# Minibinder mutations against a DUF1858 domain-containing protein

The site on this DUF1858 domain-containing protein posed a mixed chemical problem. A loop bearing glycines, cysteines, a methionine and a histidine lay beside helical segments with both small nonpolar side chains and glutamates. A binder had to cover nonpolar surface while compensating any polar groups that it cut off from water.

Target sequence: MFDIFNMLKKDEAKAVKQVTRETIIGDILDMDQSTAPYFMEIGMHCLGCPASRGESIEEACEVHGVDCDELLEKLNAHLASKKS

Starting minibinder sequence: SREVEALLELIRAAMSMILSEFRKMLPEDAEGARMGVLSAIEDWEKIYSYKERKLREKGTAESEVQRVHNLFEQKKNELMAQVEKELAEHRRNN

All structures and binding outcomes here were computed, and none was measured. Each variant was compared with the parent sequence, the best design up to that point. Every mutation was in the binder.

## Trial 1: R53→L

R53 sat in binder helix 2, and its contacts were unknown because the starting design could not be placed reliably on the target. In silico, the R53→L variant's affinity declined relative to the parent sequence, which was kept. The variant's placement was also uncertain, so no contact explained the decline.

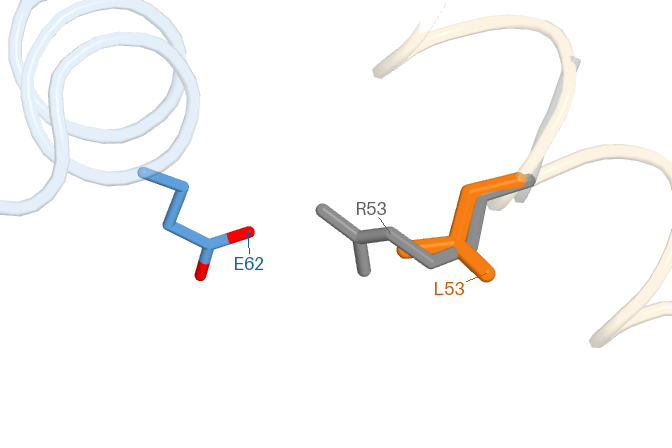
R53→L near target E62, with the old side chain gray, the new one orange and target residues blue. In every panel, a dashed line is a polar contact in that particular model; a bond that most other predictions lack is treated as absent in the text.

## Trial 2: D43→Y

D43, also in helix 2 and without assignable partners, became a large aromatic residue. The D43→Y variant lost predicted affinity and was set aside. No dependable complex emerged to show why.

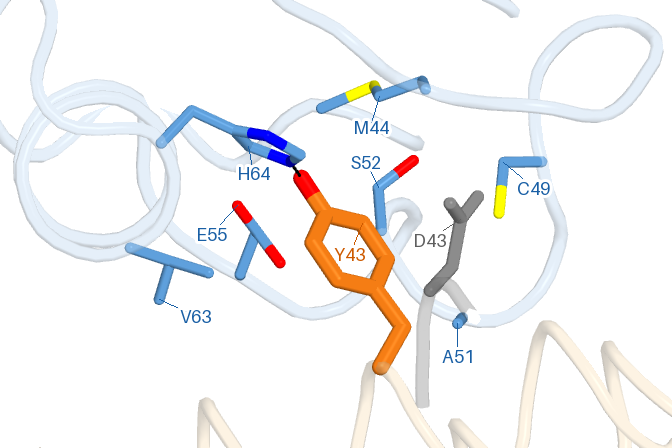
D43→Y with target M44, C49, A51, S52, E55, V63 and H64.

## Trial 3: Y50→Q

Y50 of helix 2, its contacts likewise unresolved, exchanged its ring for a flexible amide. With Y50→Q, the target was expected to find the binder a looser partner. The binding geometry stayed uncertain, and tyrosine was retained.

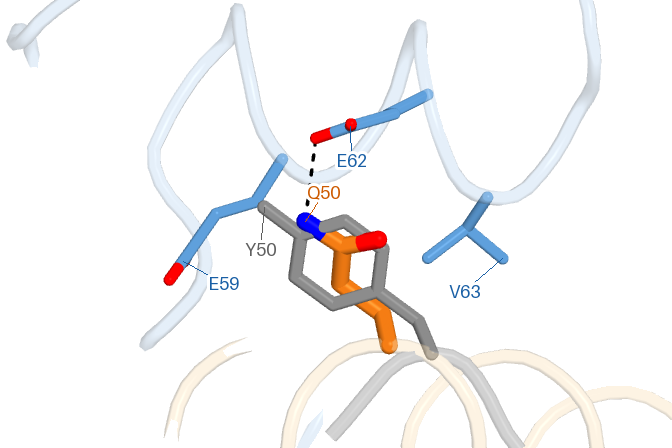
Y50→Q with target E59, E62 and V63.

## Trial 4: D43→G

This mutation removed the side chain of binder D43, whose partners were still unknown. The computed effect of D43→G on binding was unfavorable, so aspartate stayed. Neither substitute gave a trustworthy complex, but losses with both a larger and a smaller residue suggested that aspartate itself was useful.

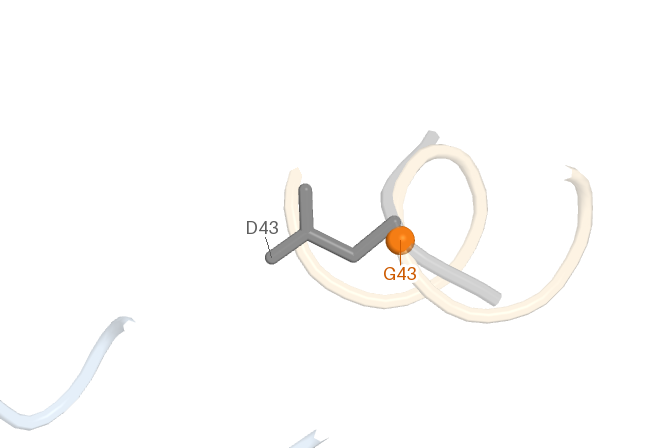
D43→G, with the old binder laid onto the new pose and no target residue close enough to draw.

## Trial 5: I47→V

I47→V shortened a helix 2 side chain of undetermined contacts by one carbon. What followed for predicted binding was impairment, and the mutation was dropped. The model was again too uncertain to supply a cause.

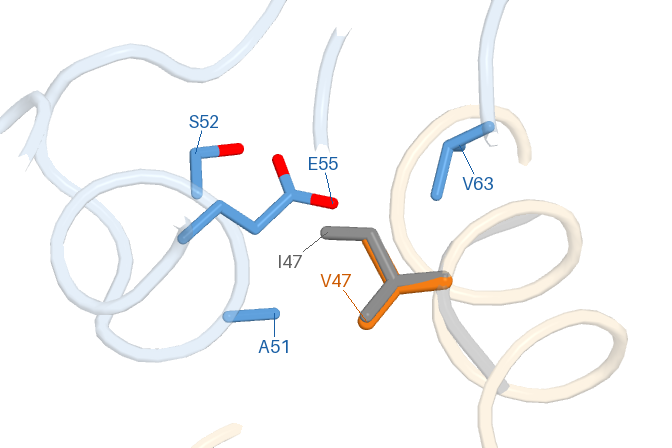
I47→V with target A51, S52, E55 and V63.

## Trial 6: K54→Y

K54 in helix 2, with no established partners, traded its positive charge for an aromatic ring. With K54→Y, the binder ended up binding worse in the prediction. Its position on the target remained unresolved, and the parent sequence stood.

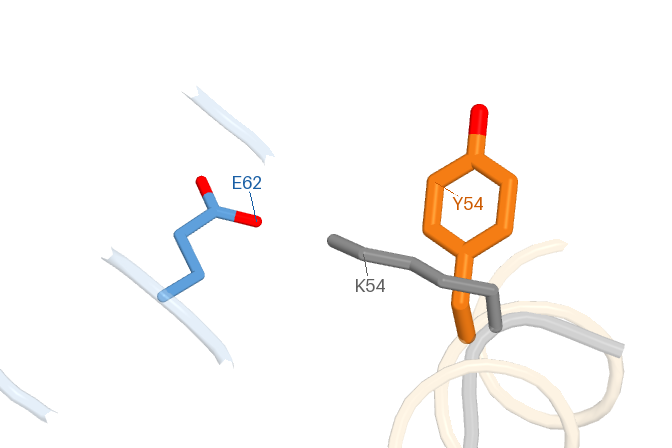
K54→Y near target E62.

## Trial 7: W44→L

The bulky W44 of helix 2, its contacts also unknown, became a smaller hydrophobic residue. In silico, the W44→L variant's affinity improved greatly over the parent sequence, and the mutation was carried forward.

The complex was now well defined, with binder L44 against target C49. Tryptophan may have been too large to let the helix settle against the target loop.

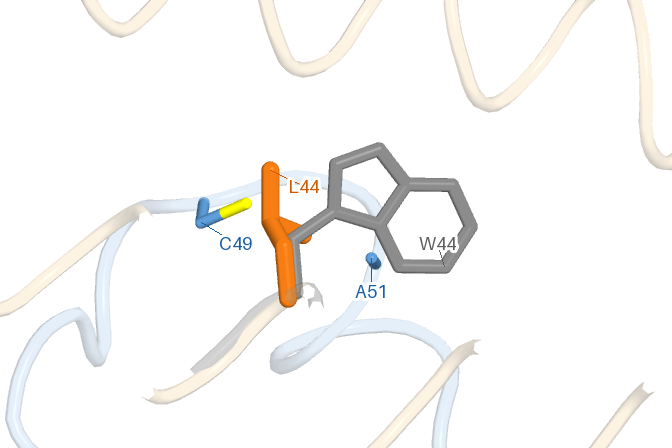
W44→L with target C49 and A51.

## Trial 8: L10→Y

L10 in binder helix 1 rested against target P50 and A51. The L10→Y variant suffered a large loss of predicted affinity and was discarded. It could no longer be placed reliably, possibly because a rigid ring with a hydroxyl did not fit this small nonpolar patch.

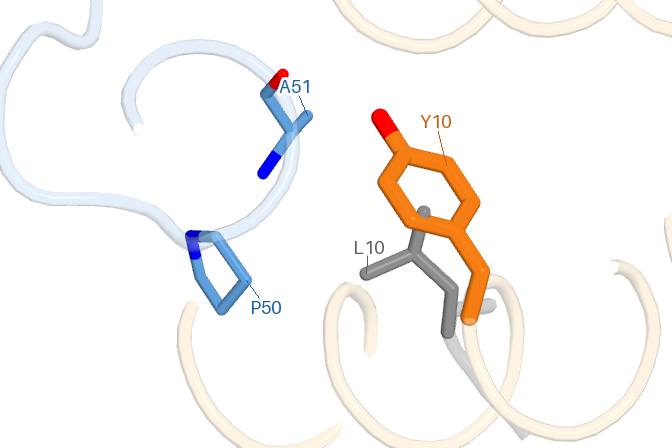
L10→Y with target P50 and A51.

## Trial 9: L44→G

Binder L44, which touched target C49, was stripped of its side chain. With L44→G, the target was predicted to find the binder a far looser partner, so leucine stayed.

The defined binding geometry disappeared. Glycine offers little nonpolar surface and tends to destabilize helices. Together with the tryptophan result, this suggested a preference for a medium-sized, helix-compatible residue.

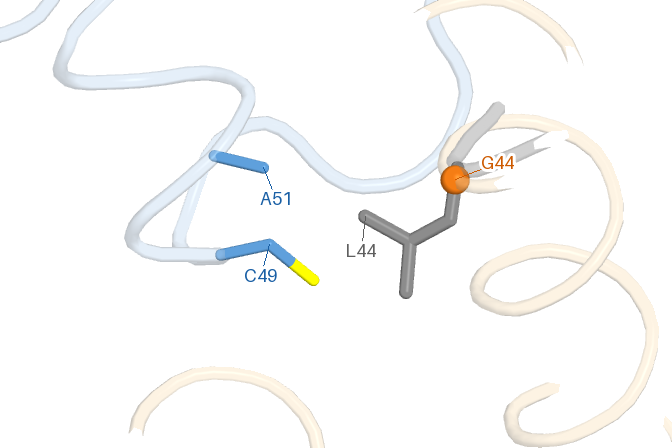
L44→G with target C49 and A51.

## Trial 10: M17→E

M17 in binder helix 1 lay against target C49 and P50. The modelled effect of M17→E on binding was unfavorable, and the parent sequence was kept.

E17 reached only P50, and binder L44 also lost its contact with C49. A carboxylate is costly to remove from water and probably suited this nonpolar surface poorly.

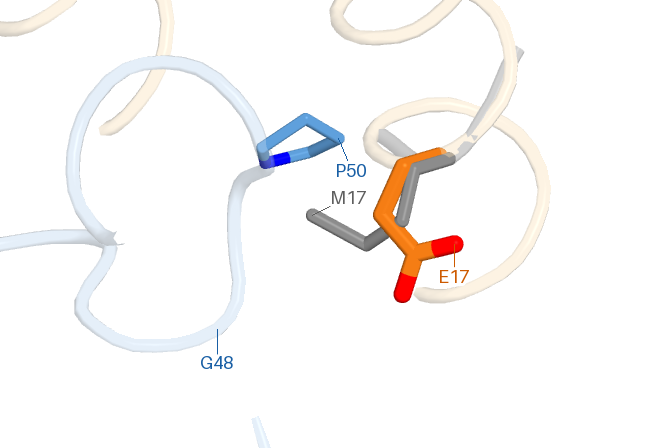
M17→E with target G48 and P50, the old binder laid onto the new pose.

## Trial 11: I47→F

I47→F placed a ring where the binder's isoleucine met target A51, S52 and E55. What followed for computed binding was severe impairment, and isoleucine was retained. No reliable complex remained. This parent sequence may have been unable to accommodate the larger side chain while staying seated.

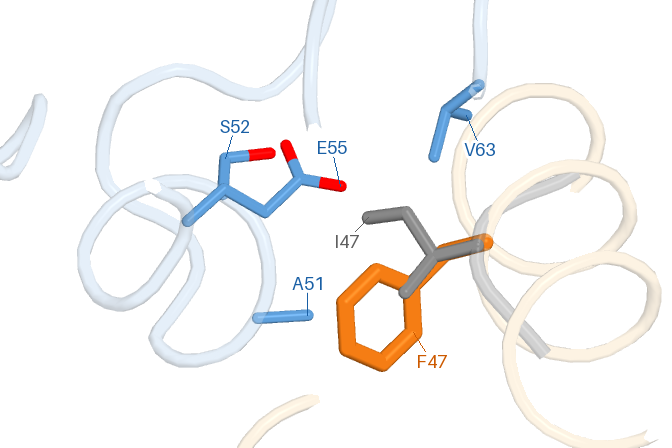
I47→F with target A51, S52, E55 and V63.

## Trial 12: M17→Y

Binder M17, still against target C49 and P50, became aromatic. With M17→Y, the binder ended up binding far better in the prediction, and this variant became the parent sequence.

Y17 kept both contacts and extended to target C46 and G48. Binder A13 gained contact with P50, while binder L44 lost its contact with C49. The broad ring probably covered the loop and adjoining proline more fully than methionine had.

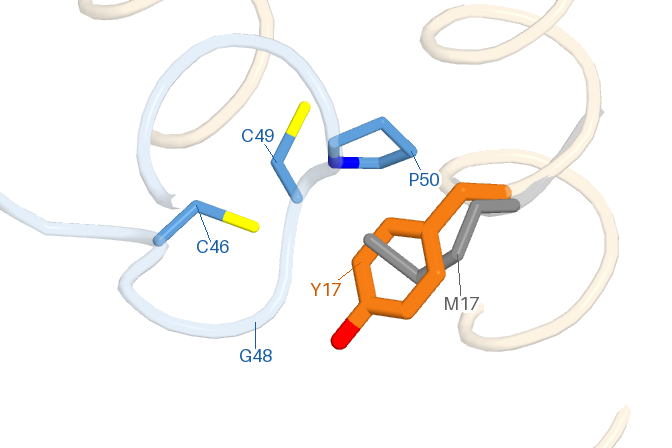
M17→Y with target C46, G48, C49 and P50.

## Trial 13: Y50→S

Binder Y50 lay across target E59, E62 and V63 and hydrogen-bonded to E62. In silico, the Y50→S variant's affinity was on par with the parent sequence, which was kept.

S50 only grazed V63, while binder L44 regained target C49, perhaps offsetting the loss. The ring thus seemed dispensable in this background, although replacing it with glutamine had hurt the starting design.

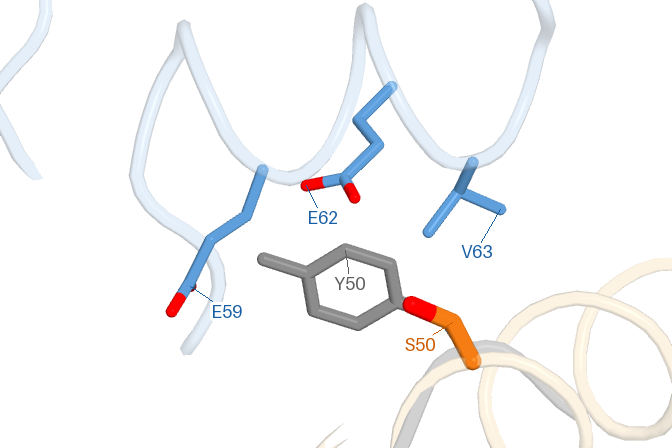
Y50→S with target E59, E62 and V63.

## Trial 14: Y17→Q

Binder Y17 covered target C46, G48, C49 and P50. The Y17→Q variant lost a great deal of predicted affinity and was rejected.

Q17 touched P50 and hydrogen-bonded to the G48 backbone but reached neither cysteine. Binder A13 also lost target P50, and binder I47 lost target S52. The hydrogen bond apparently could not replace broad nonpolar coverage.

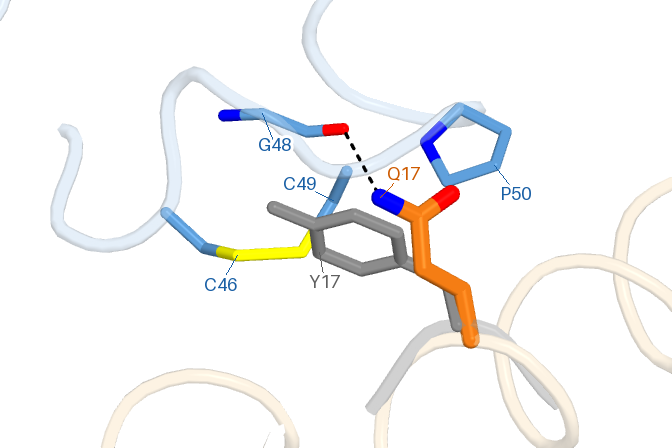
Y17→Q with target C46, G48, C49 and P50.

## Trial 15: A14→D

A14 in binder helix 1 only brushed target C49, P50 and A51. With A14→D, the target was expected to find the binder a tighter partner, and the mutation joined the parent sequence.

D14 pressed against P50 and A51 and hydrogen-bonded to the A51 backbone. Binder I18 gained contact with target C49, and binder Y48 with target A51. Backbone NH groups at the start of a helix often lack partners, which probably made this spot suitable for a short carboxylate.

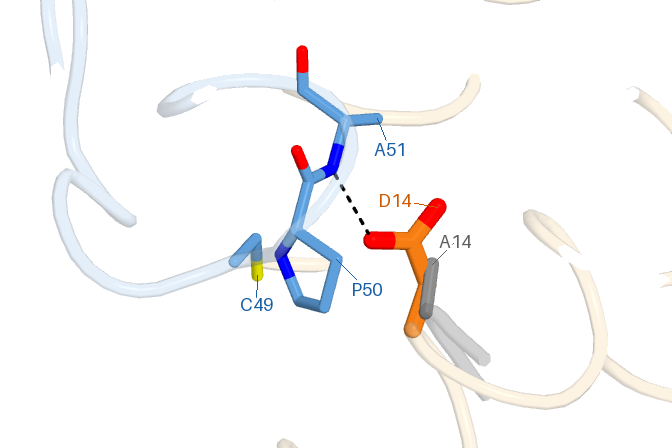
A14→D with target C49, P50 and A51.

## Trial 16: I47→F

Binder I47 still touched target A51, S52 and E55, now in a parent sequence carrying Y17 and D14. The computed effect of I47→F on binding was essentially null, so isoleucine stayed.

F47 kept A51 and E55 but not S52. Binder K51 formed a salt bridge with target E59, while binder Y48 lost target A51. Firmer anchoring through helix 1 may have made the ring tolerable, though the roles of Y17 and D14 in this were not separated.

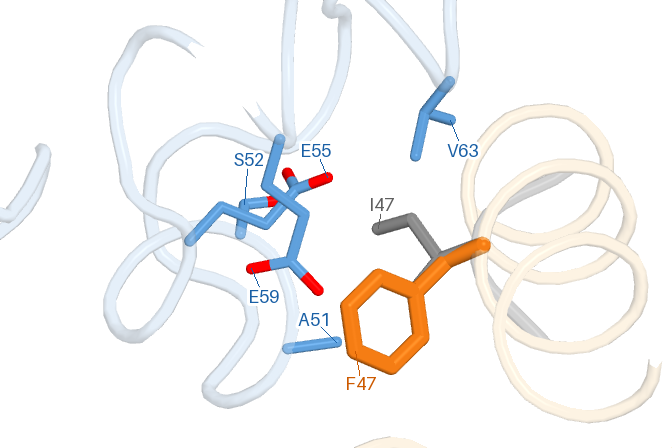
I47→F with target A51, S52, E55, E59 and V63.

## What the predictions favored

The best design combined W44→L, M17→Y and A14→D. It had a confidently modelled interface and was predicted to bind far better than the start.

Final sequence: SREVEALLELIRADMSYILSEFRKMLPEDAEGARMGVLSAIEDLEKIYSYKERKLREKGTAESEVQRVHNLFEQKKNELMAQVEKELAEHRRNN

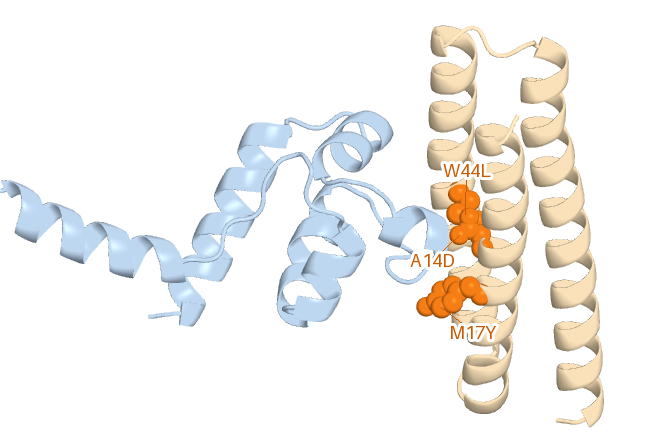
The final complex, with the target pale blue, the binder pale orange and side chains that differ from the start as orange spheres.

The predictions favored a binder centered on the target stretch from H45 to A51. On binder helix 1, that meant tyrosine at 17 over the cysteines and proline, aspartate at 14 for the A51 backbone, and leucine at 10, supported by A13 and I18.

On helix 2, they favored aspartate at 43, which in the final model hydrogen-bonded to target H45 and the backbone of H45 and C46. Leucine was preferred at 44, although it made no direct contact in that model. Isoleucine at 47 was never bettered, while Y50 reached the acidic helix but was replaceable by serine in a stronger background.

The predictions disfavored glutamate or glutamine at 17, tyrosine at 10, tyrosine or glycine at 43, and either extreme of size at 44. I47→V, Y50→Q, R53→L and K54→Y were unfavorable in the starting design, and phenylalanine at 47 was tolerated only once the rest of the interface had improved.